Designing a minibinder for an SRPBCC domain protein from Timonella senegalensis

A protein surface made of beta strands and bordered by charged side chains poses an awkward chemical problem: water already satisfies its polar groups, and a binder must repay the cost of displacing that water. Such was the site on our target, an SRPBCC domain-containing protein from Timonella senegalensis.

The target sequence: MSRTDTATRIVPAEAPQAFAALTSKDALETWLPPTGMTGKIEDFDASVGGGYRMTLTLDDESLATGKTNATQDVVNVKYLEIVENEKIVQGGSFETEDPSFADGMTMTWTLEPTRRGTQVTVRADNVPDAIDQEDHITGLNSSLDNLARYLGE

The starting binder, 89 residues long: MSIKEKLYKKMKEVMEKLYGDVDMKMKAKDEDGLLNLYVKTKDNDKLQILVDYEEDDDDEYDVEIYMLINDGDKYIKKKLDGEIDEDDR

All the structures and outcomes here were predicted by models, and none was tested in the laboratory. Each variant was built on the best design so far, the reference, and compared with it.

We begin with K27R/Y38R/D52N/E64Q, which greatly weakened predicted affinity. No reliable pose emerged. Binder D52 had formed salt bridges with target R115 and R116, and binder E64 had rested against R115. Neutralizing both acids while adding positive charge may have suited this arginine-rich site poorly, though no single mutation could be blamed.

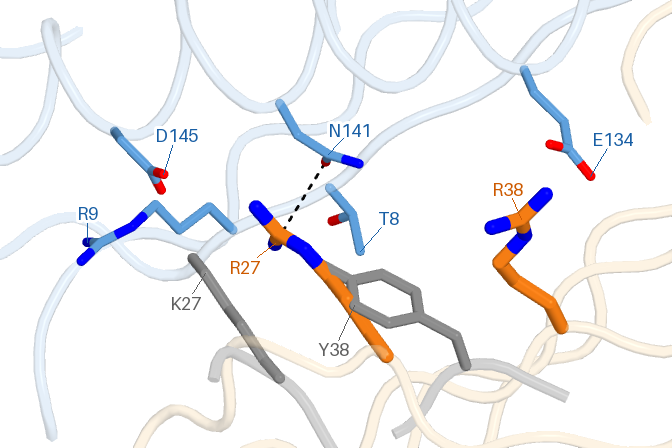
K27R and Y38R near target R9, N141 and D145, with old side chains gray, new ones orange and target residues blue. In every panel, a dashed line is a polar contact in that particular model; a bond that most other predictions lack is treated as absent in the text.

In this binder, L34F/D62F/E64L/Y66T reduced modelled binding. On the binder's fourth strand, Y66 had covered target I10, T114 and Q119, whereas threonine reached only Q119, with a hydrogen bond. Binder F34 kept the contact with I10, F62 traded a backbone hydrogen bond to target R115 for packing, and L64 lost touch. Reduced coverage and the removal of acids were both plausible costs.

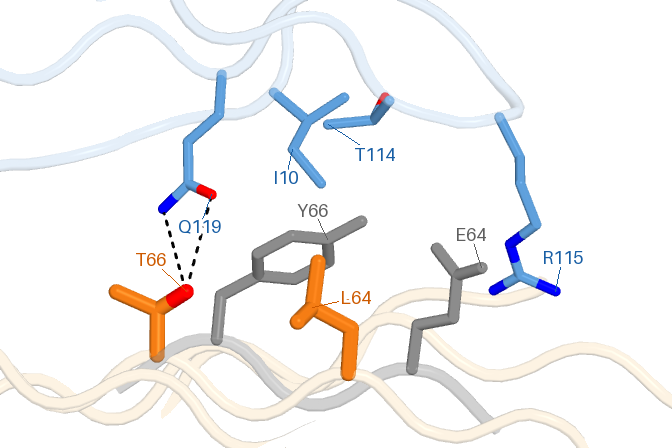
Y66T and E64L with target I10, T114, R115 and Q119.

The D73F variant's affinity probably sank far below the reference. The aspartate, in a binder loop, had touched only target M1, which hardly explained why the model could no longer place the binder. The loop itself may have needed a small polar residue.

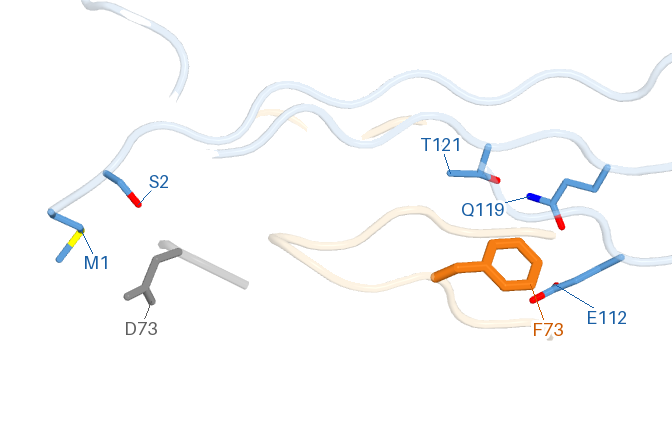
D73F laid onto the earlier pose, with target M1, S2, E112, Q119 and T121.

The short version for Y75F: likely worse binding. This tyrosine on the binder's fifth strand had only grazed target T121 and R123, and phenylalanine made no lasting contact. Such a faint interaction offered little explanation.

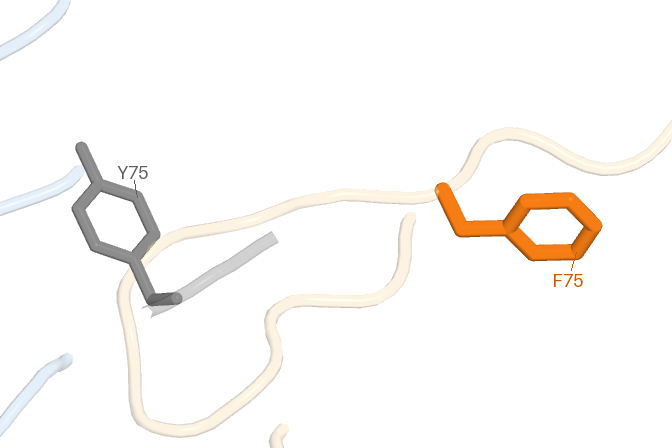
Y75F, with the old binder laid onto the new pose and no target residue near enough to draw.

Next came K46R/E54I/D57E, on the third strand, which improved predicted affinity. Binder K46 had hydrogen-bonded to target Q133. Arginine, with its longer reach and broad charged tip, kept that bond, packed against Q133 and I137, and formed a salt bridge with E134 of the same helix. Binder I54 replaced a salt bridge to target R115 with packing, while E57 stayed clear. The arginine looked the likeliest contributor, but was not tested alone. This variant became the reference.

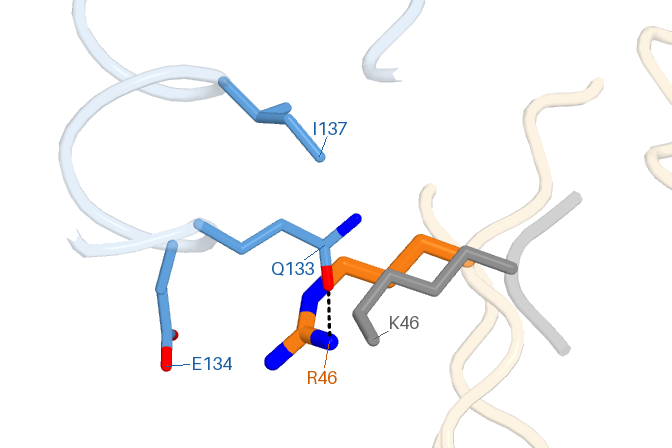
K46R with target Q133, E134 and I137.

With L34I/L50M/I54L/V63G, modelled binding fell steeply and the pose became uncertain. Binder L34 and L50 had both met target I10, with L50 also spanning T8 and R9, and binder I54 had leaned on target R115. The replacements may have fitted less well, or glycine at the barely contacting position 63 may have loosened the binder's strand.

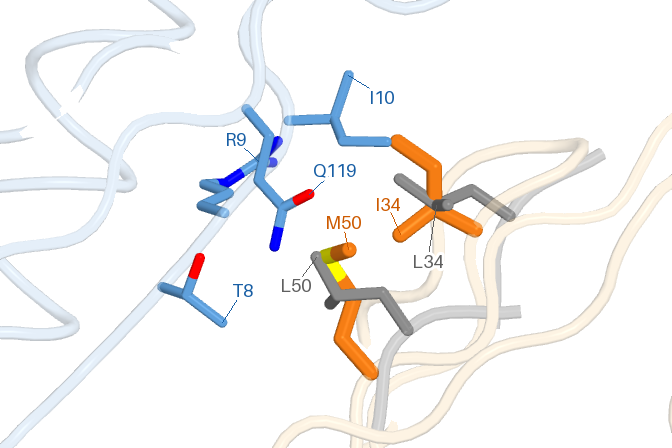
L50M and L34I with target T8, R9, I10 and Q119.

The K25L variant's affinity probably dropped well beneath the reference. No dependable complex was found, yet this first-strand lysine had made no persistent contact with the target, so the contacts left the result unexplained.

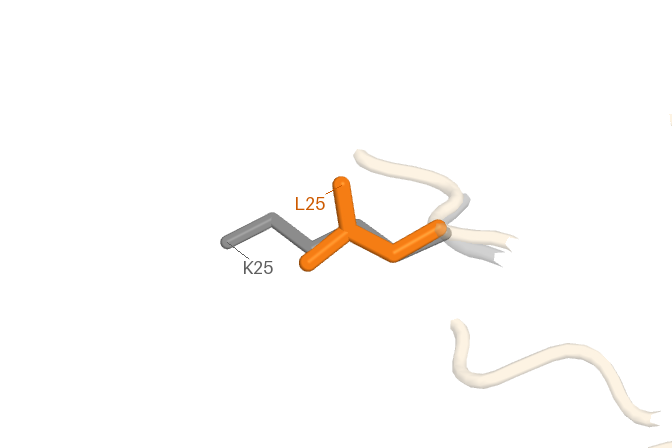
K25L, with no target residue near enough to draw.

For Y38T/V63Y/E64Y, the forecast was much worse binding, with no trustworthy pose. In the reference, binder Y38 lay against target N141, E64 formed a salt bridge with target R115, and V63 just brushed that arginine. Replacing an acid and its neighbour with bulky rings may have spoiled the fit there.

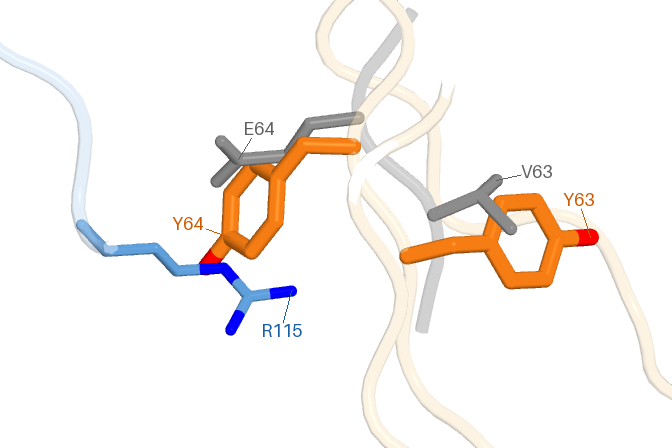
E64Y and V63Y beside target R115.

The mutations K27R/D32F/Y38F/L68E weakened predicted affinity. Binder L68 had spread across target T6, A7, T8 and T121, while glutamate touched only T8. Binder R27 and F32 gained contacts with target N141 and P12 respectively, and F38 stayed on N141. However, binder E31 lost its salt bridge to target R9, and G33 its backbone bond to target R116. The gains apparently failed to cover the losses.

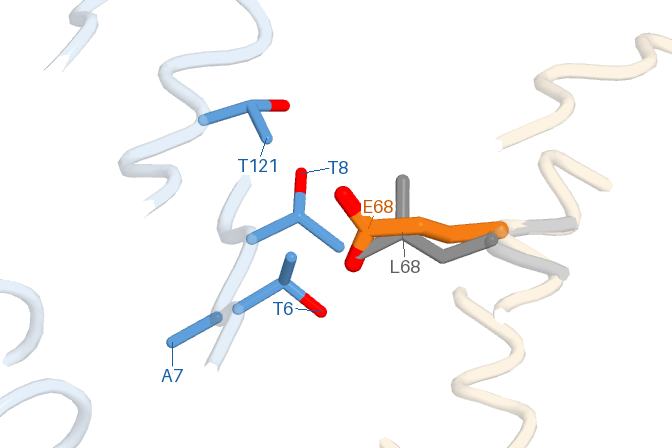
L68E with target T6, A7, T8 and T121.

In this binder, D32E/L50I/Y75I sharply reduced modelled binding and left the docking unresolved. Binder D32 had scarcely reached target R116, but L50 had covered target T8 through I10, and Y75 by now packed against target T6, T121 and R123. Isoleucine branches closer to the backbone than leucine and may have fitted position 50 badly, although the other mutations could have been responsible.

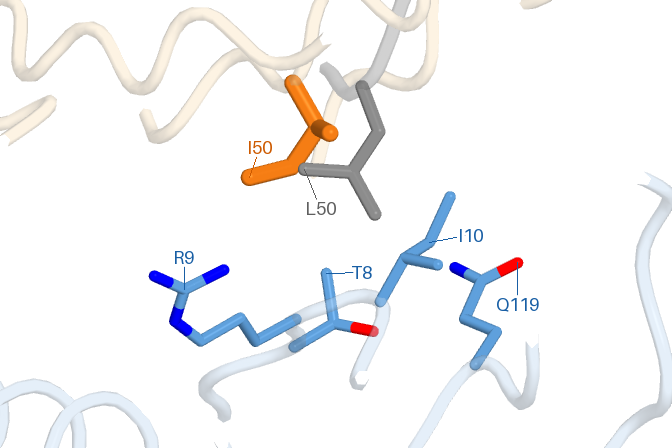
L50I with target T8, R9, I10 and Q119.

The D30L variant's affinity probably fell far short of the reference, and no convincing pose remained. This aspartate had no regular partner on the target. It may instead have shaped the binder loop that presented E31 and G33.

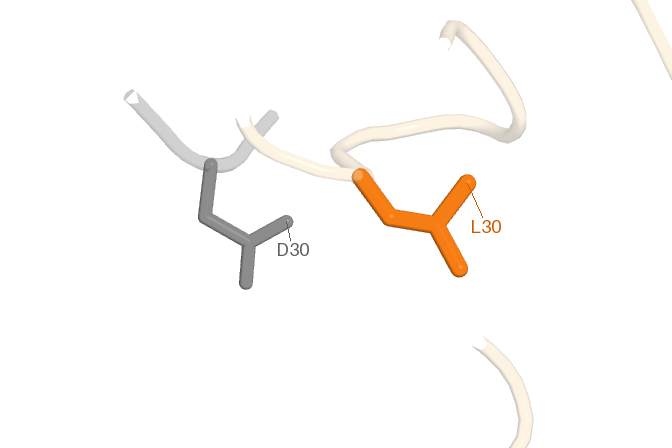
D30L laid onto the earlier pose, with no target residue near enough to draw.

In brief, K27E/Y38F/Y66W likely worsened binding. Binder K27 had paired with target D145 while sitting near the like charge of target R9, and glutamate simply swapped the attraction and the repulsion. Binder F38 stayed on target N141, but W66 barely reached target I10 and Q119, where tyrosine had packed. Binder R46 also slipped off target I137. The larger ring seemed a poorer fit.

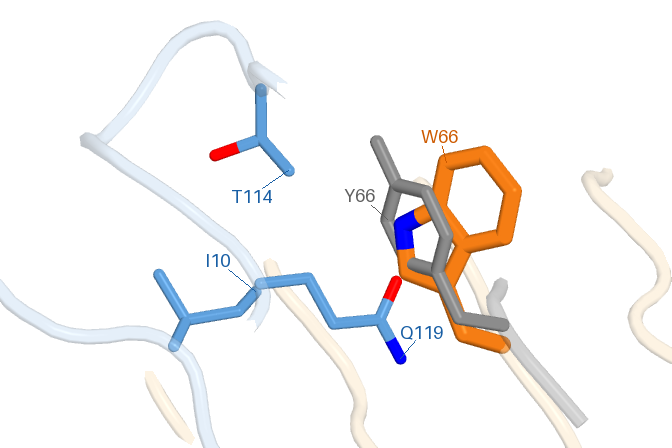
Y66W with target I10, T114 and Q119.

The set G33A/L34S/R46K/L50E greatly weakened predicted affinity, leaving no credible pose. It altered the binder glycine whose backbone bonded to target R116, withdrew the arginine from the target's helix, and made both leucines around target I10 polar. Losing that hydrophobic cover was a plausible cause among several.

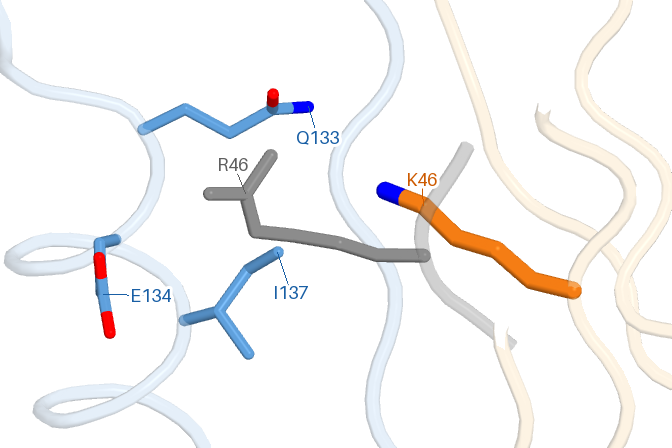
R46K laid onto the earlier pose, with target Q133, E134 and I137.

With E31G/Y38R/D52Q/Y53F, modelled binding declined severely and no pose held up. The binder lost the acids that had paired with target R9, R115 and R116, which may have mattered most, and the ring that had met target N141. Binder Y53 had made a backbone hydrogen bond to R116, which phenylalanine could in principle have kept.

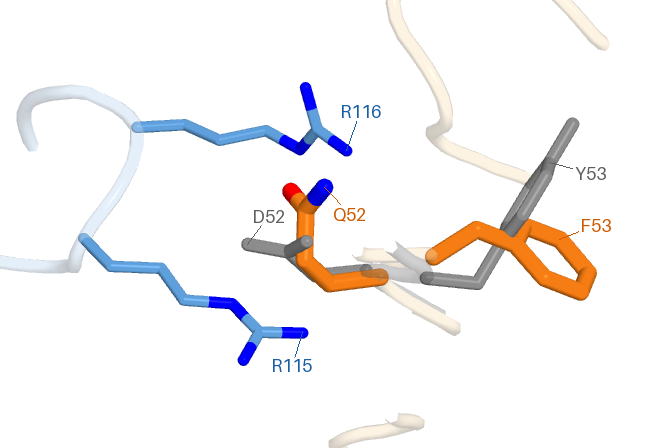
D52Q and Y53F laid onto the earlier pose, with target R115 and R116.

The D45I variant's affinity probably rose above the reference. Neither residue made lasting contact with the target, so any explanation was indirect. Isoleucine favors strands more than aspartate does and may have steadied the one carrying binder R46. The mutation was carried forward.

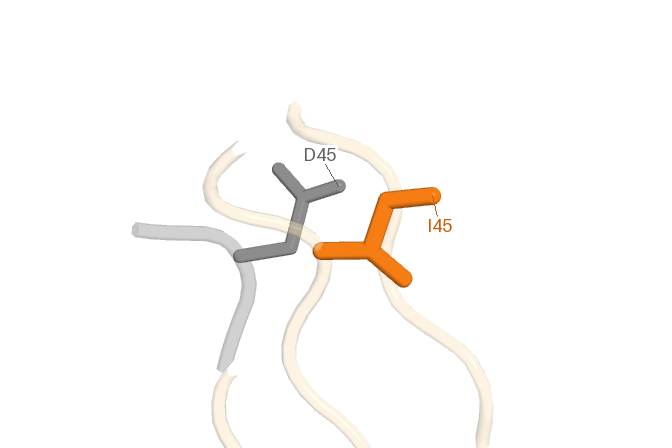
D45I, with no target residue near enough to draw.

The short version for L18E/D21N/L68V/Y75V: likely better binding. Binder positions 18 and 21, in the helix and a loop, lay off the interface. Binder V68 retained target T6, T8 and T121 while releasing A7, and V75 met target T6 and R123 as tyrosine had. Valine's preference for strands may have helped, though the contacts showed no gain. All four mutations entered the reference.

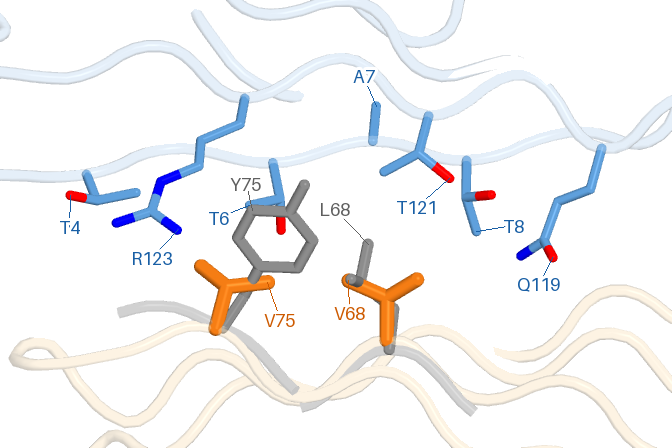
L68V and Y75V with target T6, A7, T8, T121 and R123.

The combination K27F/E31L/I54Q/V68E left predicted affinity about as it was. Binder F27 and L31 gave up salt bridges to target D145 and R9, and packed against target N141 and E153 instead. Binder Q54 stayed on target R115, while E68 left target T121 but hydrogen-bonded to T6. These exchanges appeared to balance, and the reference stood.

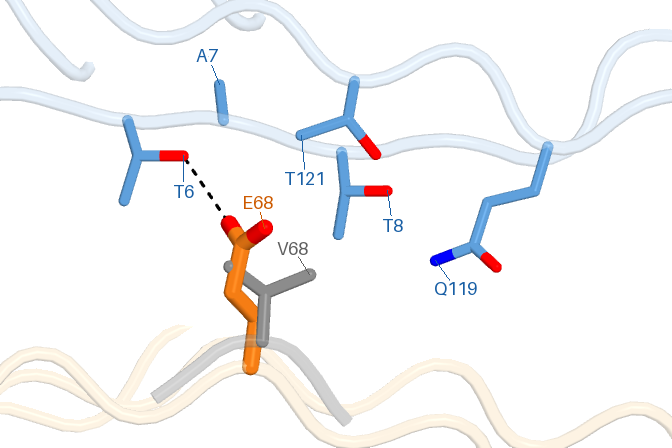
V68E with target T6, A7, T8 and T121.

In this binder, Q48R drastically reduced modelled binding. The glutamine had bridged a target strand and helix, hydrogen-bonding to the backbone of T8 and to N141. With arginine, no firm pose was found, perhaps because it was too long for the space and brought positive charge near target R9.

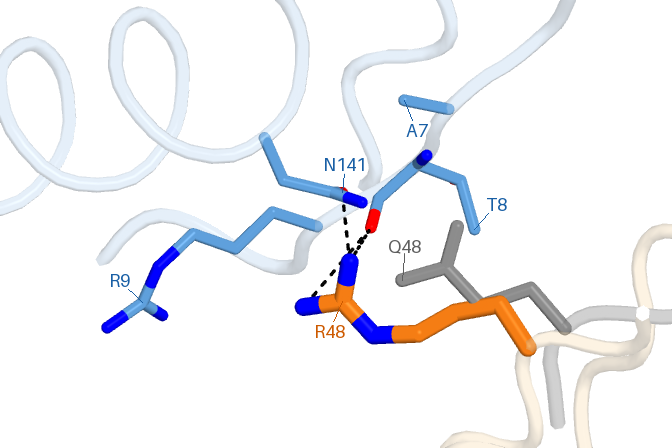
Q48R with target A7, T8, R9 and N141.

The best design overall carried L18E/D21N/D45I/K46R/E54I/D57E/L68V/Y75V. Its predicted binding was far better than the starting design's, and its interface was modelled with confidence.

The final sequence: MSIKEKLYKKMKEVMEKEYGNVDMKMKAKDEDGLLNLYVKTKDNIRLQILVDYIEDEDDEYDVEIYMVINDGDKVIKKKLDGEIDEDDR

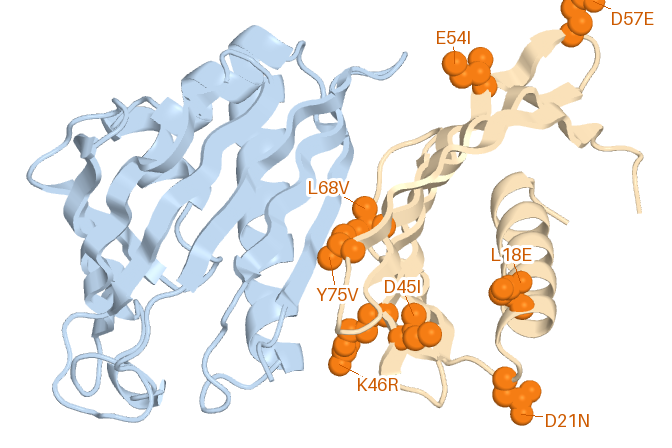
The whole final complex, with the target pale blue, the binder pale orange and side chains that differ from the start as orange spheres.

So what did this target want? The predictions favored a sheet with a hydrophobic centre: binder L34, L50 and Y66 around target I10, and compact valines at binder positions 68 and 75 near target T6. Toward target R115 and R116, they favored acids at binder positions 52, 62 and 64, alongside packing from I54 and backbone bonds from G33 and Y53. Toward the target's helix, they favored binder R46 beside E134, with Y38 and Q48 at N141. Most of these preferences came from grouped mutations and remained inferences, and the salt bridges from binder positions 27 and 31 appeared replaceable.

The predictions argued against stripping the acids that faced R115 and R116, changing the central leucines or resizing binder Y66. Single mutations warned specifically against arginine at binder position 48, phenylalanine at 73 or 75, and leucine at 25 or 30, while favoring isoleucine at 45. Even residues with little or no contact with the target could shift the predicted binding.